# Substitutions in a nanobody against a UTRA domain

A tryptophan set in a loop is the most distinctive residue of this site on a UTRA domain-containing protein from *Streptomyces olivaceoviridis*. The binder is a nanobody. All structures and binding effects here are model predictions, so experiments might disagree.

Target sequence: MRTPLAPPPPPGGPPPPPPGGGAGGGGGRPPPPHDTVIRLERLRSDGDDPLVYSVASIVRDAIPGPVRHFDWSGSLSDMLAAHGHPPVSSAARLSAVELPEDVQRRYSLGGFGPWLLISETVITPAGRPVLYAEDYHRGDAFAFNVLRR

Starting nanobody: QVQLQESGGGLVQAGGSLRLSCAASGRTSSISLMGWFRQAPGKEREFVAAVLFIRSTTYYADSVKGRFTISRDNAKNTVFLQMNSLKPEDTAVYYCAGNTHGINFDDAEFYNYWGKGTQVTVSS

Structure prediction before any mutation:
Amino acid sequence: MRTPLAPPPPPGGPPPPPPGGGAGGGGGRPPPPHDTVIRLERLRSDGDDPLVYSVASIVRDAIPGPVRHFDWSGSLSDMLAAHGHPPVSSAARLSAVELPEDVQRRYSLGGFGPWLLISETVITPAGRPVLYAEDYHRGDAFAFNVLRR
Amino acid sequence: QVQLQESGGGLVQAGGSLRLSCAASGRTSSISLMGWFRQAPGKEREFVAAVLFIRSTTYYADSVKGRFTISRDNAKNTVFLQMNSLKPEDTAVYYCAGNTHGINFDDAEFYNYWGKGTQVTVSS
Repeated sequence: MRTPLAPPPPPGGPPPPPPGGGAGGGGGRPPPPHDTVIRLERLRSDGDDPLVYSVASIVRDAIPGPVRHFDWSGSLSDMLAAHGHPPVSSAARLSAVELPEDVQRRYSLGGFGPWLLISETVITPAGRPVLYAEDYHRGDAFAFNVLRR
Repeated sequence: QVQLQESGGGLVQAGGSLRLSCAASGRTSSISLMGWFRQAPGKEREFVAAVLFIRSTTYYADSVKGRFTISRDNAKNTVFLQMNSLKPEDTAVYYCAGNTHGINFDDAEFYNYWGKGTQVTVSS
């Protein structure tokens, strides 16, 4: 048995919303409801200056419980580790891309030029992929240094 | 540790207007997104409108576009929903909701904080 019962709703609030209905994702098939993956969108900024747009697909049964009860401000790897899925490795790909046009319109992220995309799959010691992340970094705000030997 | 309080609900005839307010108190600096959802009897809660605090971008459900306007007063930590050209189909309990750190604006599952709701009734 992998998933415990959902925690009770907080006192004094409305009933919890029904489960299901994640935000729509880009490319191909719509994302499944929250019963297979959680699709989290985050925007890191400096004041009104957006810096990183992130989309994370987290395997639903790796972090059981209502989505609204989790703290999404911190490290997803730490959250996975706290739920018994410590990341052991990841494979990451860096690409220069344009931000998808629908994302530019949806979140008012147009006009920033190219973005550096870091795409990453995070794997547990059991070899299980538990997190796929796409982190779009503004190209005019980020640089990465590589030492060659 | 964030409390949300709605006000401004009531009874109005079709074609009329109401202005809802949602005041946020507590540790409000972590809120990145505030919005309105509504639930009619026997129906599921549905998205109405939201404002993303970064760049003050606004979002609307198709059923309310052009009739409803969401706005924000940063100095008072208050979000408003101006509802014009009201229809009987707009009758529902309206809930204010707040989201920390996620920007999934139309997904109720990502909203961490909820008000108790205010009734809006639109008579024919």

Numbering is sequential along each chain and follows no antibody scheme. The starting nanobody is the first lead.

## 1. Y59V/N112D

Q: How does Y59V/N112D, in CDR2 and CDR3, compare with the start?

A: It comes out behind in the prediction. Binder Tyr59 and Asn112 hydrogen-bond to the backbones of target Arg106 and Arg68, respectively. Their replacements make neither bond and the nanobody shifts, so either substitution could be responsible.

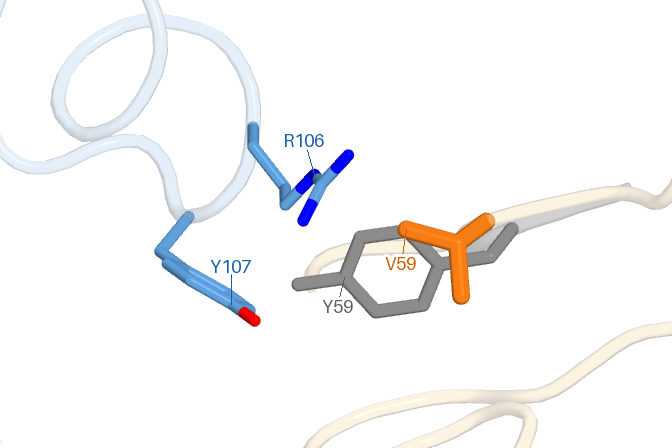
Y59V is shown with the old side chain gray, the new one orange, and target Arg106 and Tyr107 blue. Dashes in these pictures mark polar contacts in a single prediction; the text goes by what most predictions agree on, which may be fewer bonds.

## 2. R55H/F110W

Q: What does R55H/F110W do in the same two loops?

A: The predicted effect is negative. Binder Trp110 reaches target Trp72, but His55 keeps only target Pro50, giving up the arginine's contact with Phe112 and hydrogen bonds to Asp48 and Ser108. Those losses may outweigh anything the larger ring adds.

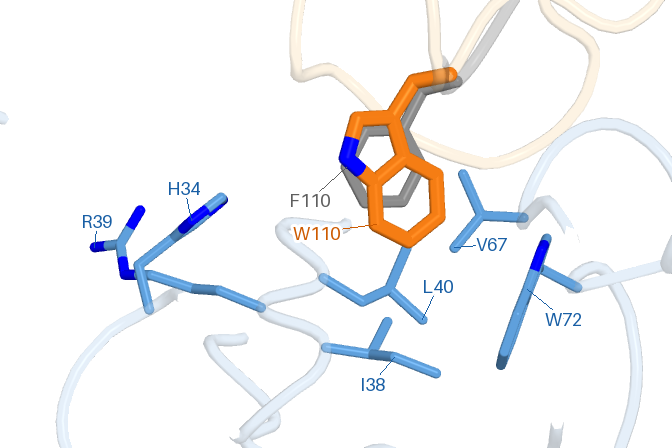
F110W appears with target His34, Ile38, Leu40, Val67 and Trp72.

## 3. I103F/D107L

Q: How does I103F/D107L, within CDR3, fare?

A: It brings a large predicted loss. Binder Ile103 nestles among target Glu41, Arg42, Leu43, Tyr53 and Tyr107, while binder Asp107 hydrogen-bonds to target His34. The variant cannot be placed reliably, so crowding by phenylalanine is only one possible cause.

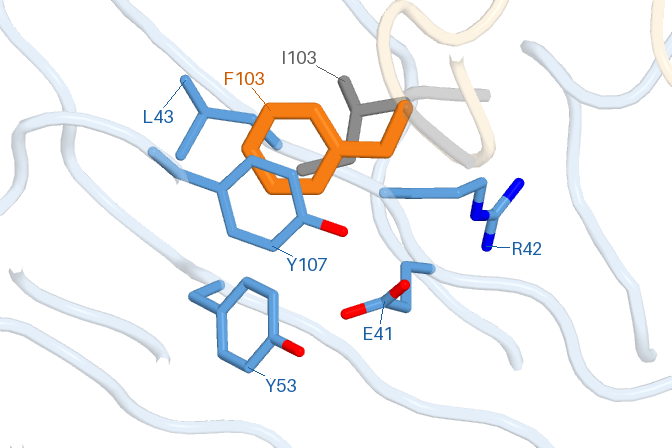
I103F is drawn among target Glu41, Arg42, Leu43, Tyr53 and Tyr107.

## 4. N104Y

Q: What follows from N104Y alone in CDR3?

A: It is expected to reduce affinity sharply. Binder Asn104 hydrogen-bonds to the target backbone at Arg39 and Glu41. Tyrosine keeps only the Glu41 bond, the nanobody moves, and binder Ile103 loses its backbone pairing. The compact amide probably fits this strand better.

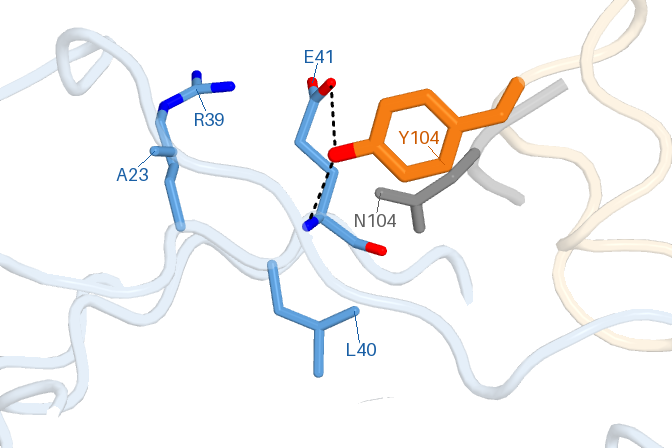
N104Y is shown with target Arg39, Leu40 and Glu41.

## 5. A108F

Q: What is the effect of A108F in CDR3?

A: The prediction is essentially unchanged, and alanine stays. Binder Ala108 has no lasting contact, and phenylalanine merely brushes target Gly20, apparently burying too little surface to matter.

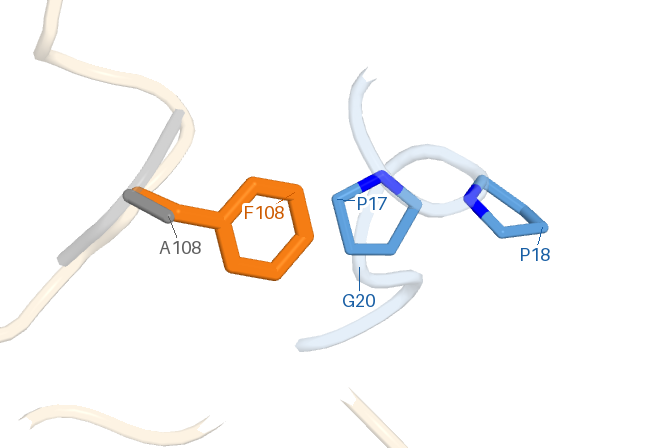
A108F appears with target Pro17, Pro18 and Gly20.

## 6. E109L

Q: Where does E109L, one residue along, stand?

A: It is far inferior by the score. Binder Glu109 touches target His34 and holds target Arg68 through backbone pairing and a salt bridge. Leucine yields no dependable complex, suggesting that a hydrophobic side chain suits this spot poorly.

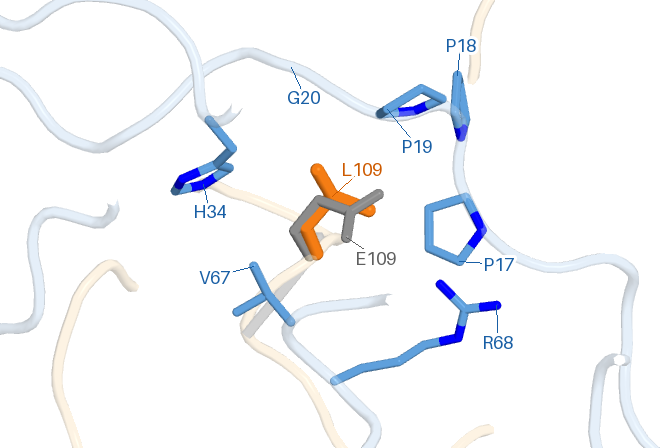
E109L is laid onto the earlier pose, with target His34, Val67 and Arg68.

## 7. I103L/D106E

Q: How does the CDR3 pair I103L/D106E compare?

A: It comes out ahead in the prediction and becomes the current lead. Binder Asp106 only grazes target Ala23, whereas the longer glutamate forms a salt bridge with target Arg106. Binder Leu103 keeps the isoleucine's neighbours but loses backbone pairing with target Glu41.

As the nanobody resettles, its Ile54 gains packing against target Asp48 and Pro50, and its Glu109 loses the salt bridge to target Arg68. The new contacts may explain the gain, but neither substitution can be credited alone.

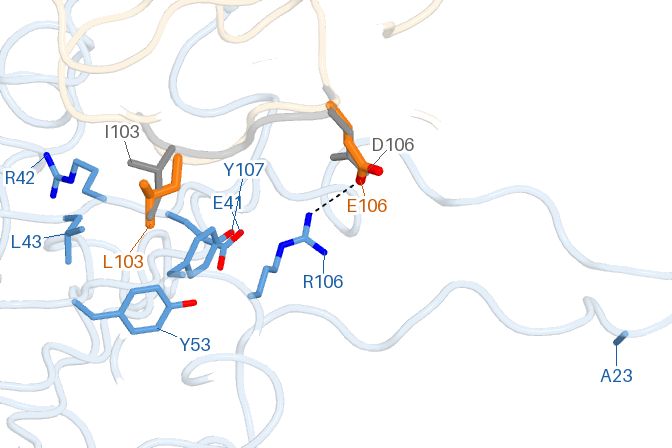
I103L/D106E is shown with target Glu41, Leu43, Tyr53, Arg106 and Tyr107.

## 8. L103M/E109W

Q: What does L103M/E109W in CDR3 do to the current lead?

A: The predicted effect is strongly negative. Binder Leu103 sits against target Leu43 and Tyr53, and binder Glu109 pairs with the backbone of target Arg68. Flexible methionine or bulky tryptophan might disturb these fits, but no trustworthy structure emerges to show which.

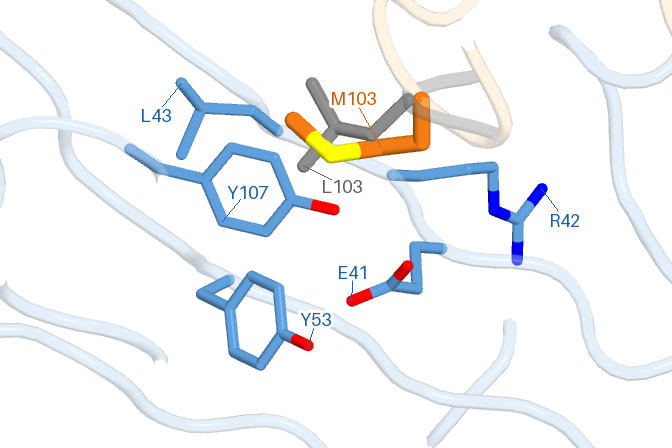
L103M is laid onto the earlier pose, with target Leu43, Tyr53 and Tyr107.

## 9. I54L/F110V

Q: How does I54L/F110V, spanning CDR2 and CDR3, perform?

A: It falls far behind in the prediction. Binder Ile54 lies against target Leu43, Ser45, Asp48 and Pro50, while binder Phe110 covers a hydrophobic patch of target Ile38, Leu40, Val67 and Trp72. Valine may be too small for that patch, though the variant's placement is uncertain and I54L could contribute.

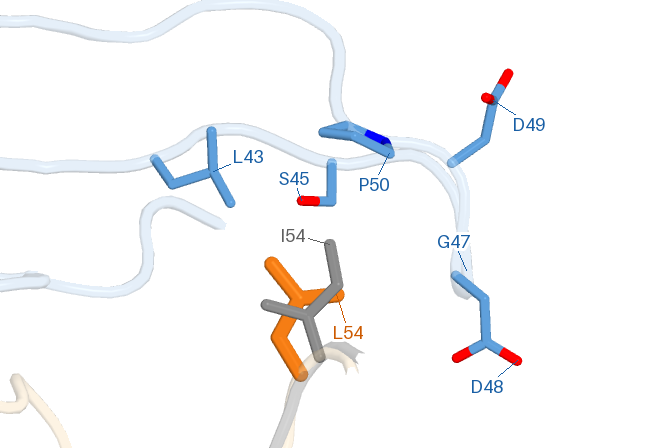
I54L appears with target Leu43, Ser45, Asp48 and Pro50.

## 10. Y59V/F110L

Q: What results from Y59V/F110L in those loops?

A: The result is a predicted loss. Binder Leu110 reaches only Val67 in the target patch, and binder Val59 lacks the tyrosine's hydrogen bond to target Arg106 and contact with Tyr107. Both smaller side chains probably leave useful surface uncovered.

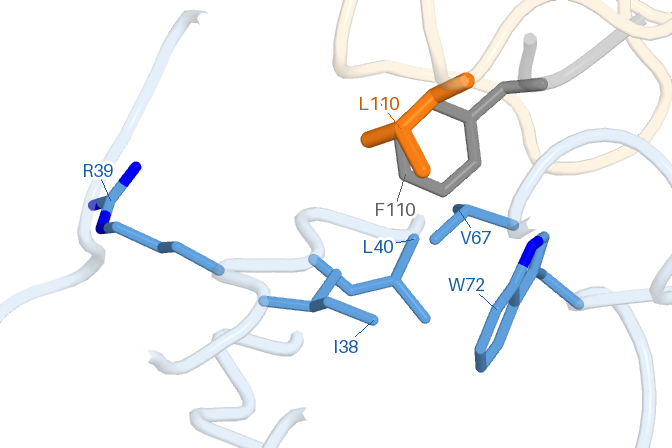
F110L is drawn with target Ile38, Leu40, Val67 and Trp72.

## 11. F110Q

Q: How does F110Q fare on its own?

A: A steep drop in affinity is expected. Glutamine replaces the ring covering the target's hydrophobic patch with a polar amide, and no convincing complex forms. This single substitution suggests that the nonpolar packing matters.

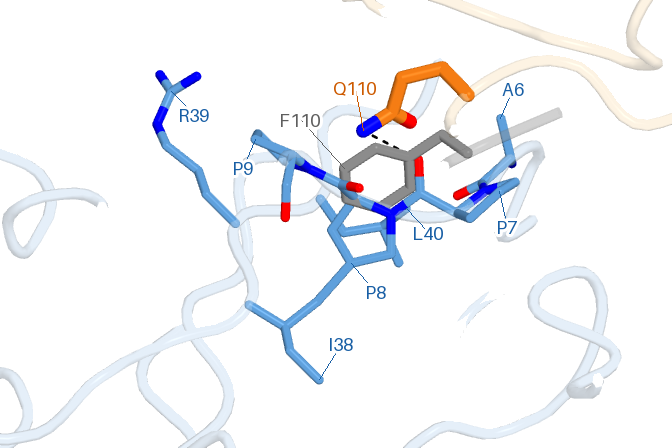
F110Q appears with target Pro7, Pro8, Ile38, Arg39 and Leu40.

## 12. F105R/F110Y

Q: Where does F105R/F110Y, within CDR3, stand?

A: By the score, it is far inferior. Binder Phe105 rests against target Arg106 and Tyr107, where arginine could meet charge repulsion. Binder Tyr110 would bring a hydroxyl to the hydrophobic patch. Without a reliable placement, both explanations remain conjecture.

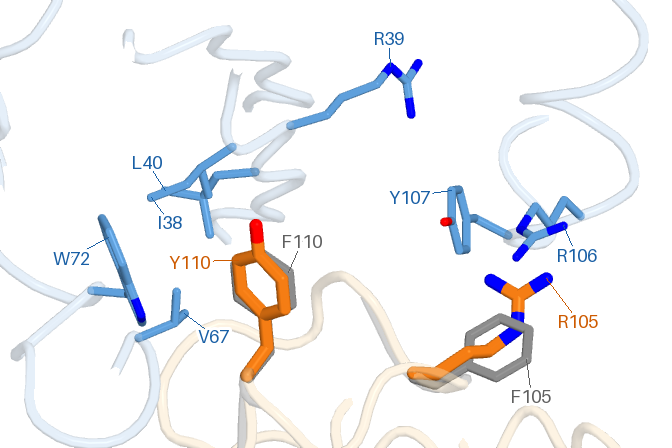
F105R/F110Y is laid onto the earlier pose, with target Leu40, Trp72, Arg106 and Tyr107.

## 13. F105I

Q: What does F105I do by itself?

A: It gives a predicted gain and joins the current lead. Binder Ile105 keeps the contact with target Tyr107 and lets go of Arg106, while binder His101 gains backbone pairing with target Leu43. The smaller hydrophobic side chain may let CDR3 settle against the strand.

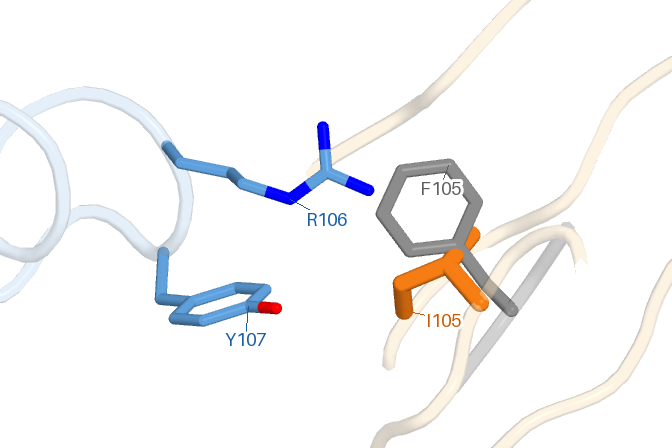
F105I is shown with target Arg106 and Tyr107, the old binder laid onto the new pose.

## 14. N104G

Q: How does the neighbouring substitution N104G compare?

A: The predicted loss is large. Binder Asn104 hydrogen-bonds to the target strand and lies against its Leu40 and Glu41. Glycine has no side chain for this and may also loosen the loop. The resulting complex is too uncertain to interpret.

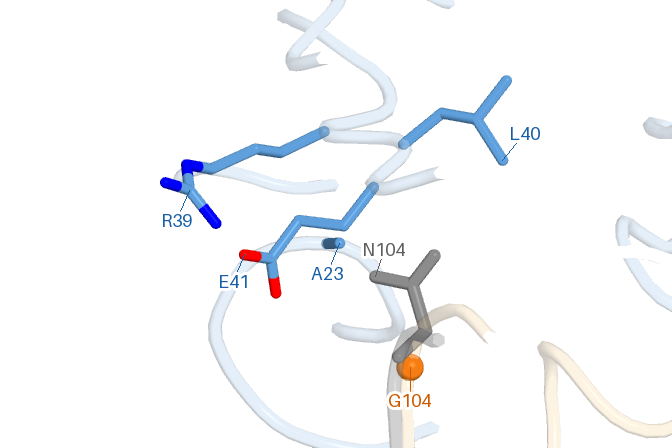
N104G is laid onto the earlier pose, with target Arg39, Leu40 and Glu41.

## 15. T100L/D107L

Q: What follows from T100L/D107L in CDR3?

A: The variant comes out far behind in the prediction. Both positions make glancing contact at most, before and after, so their own contacts do not explain this. The effect may be indirect: among other changes, binder Arg55 loses its hydrogen bond to target Asp48, and binder His101 leaves target Leu40.

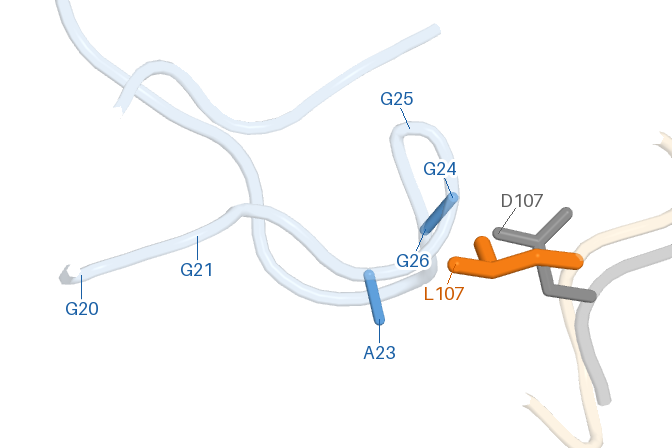
D107L appears with target Ala23, Gly24 and nearby glycines.

## 16. N104W

Q: What is the effect of N104W?

A: It is expected to reduce affinity greatly. Tryptophan removes the amide that bonds to the backbone of target Arg39 and Glu41, and no credible arrangement emerges. With tyrosine and glycine also far behind, the position seems to need both asparagine's size and its hydrogen bonding.

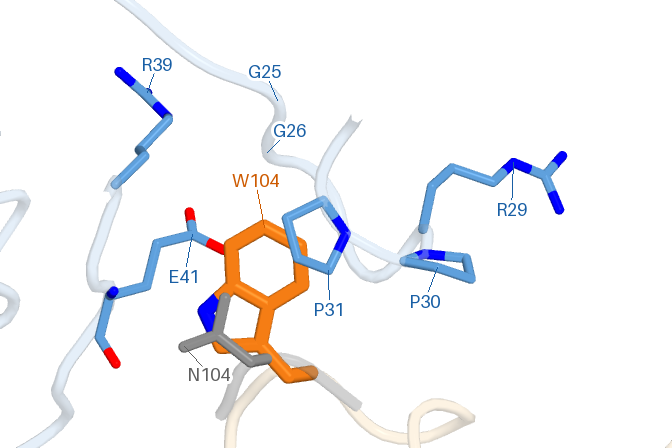
N104W is drawn with target Arg29, Pro30, Arg39 and Glu41.

## The resulting design

The best design overall carries I103L/F105I/D106E. It is far superior to the start by the score, and its interface is predicted with confidence.

Final nanobody: QVQLQESGGGLVQAGGSLRLSCAASGRTSSISLMGWFRQAPGKEREFVAAVLFIRSTTYYADSVKGRFTISRDNAKNTVFLQMNSLKPEDTAVYYCAGNTHGLNIEDAEFYNYWGKGTQVTVSS

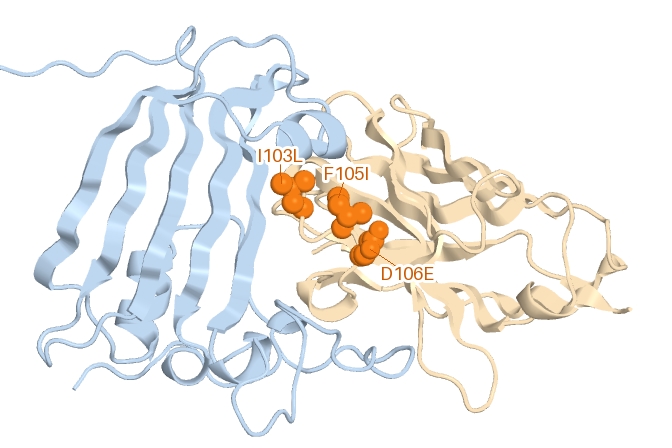
The whole complex shows the target pale blue, the binder pale orange, and side chains that differ from the start as orange spheres.

## What this target wants

The predictions favor a CDR3 lying along the target strand from Arg39 to Leu43, with binder Asn104 and His101 hydrogen-bonding to its backbone. They favor medium-sized aliphatic residues at binder positions 103 and 105, against target Tyr107, and phenylalanine at 110, over target Ile38, Leu40, Val67 and Trp72.

Glutamate is favored at binder position 109, whose backbone pairing with target Arg68 outlasts its salt bridge. Binder Glu106 is supported only jointly with Leu103, and its salt bridge is not among the final contacts. Binder Ile54, Arg55, Tyr59 and Asn112 add packing or hydrogen bonds and appear worth keeping, although they are changed only in paired substitutions.

The predictions most clearly disfavor glycine or large aromatics at binder position 104, leucine at 109 and glutamine at 110. Extra hydrophobic bulk at the fringe brings no predicted gain at 108, and a large predicted loss at 100 and 107 together.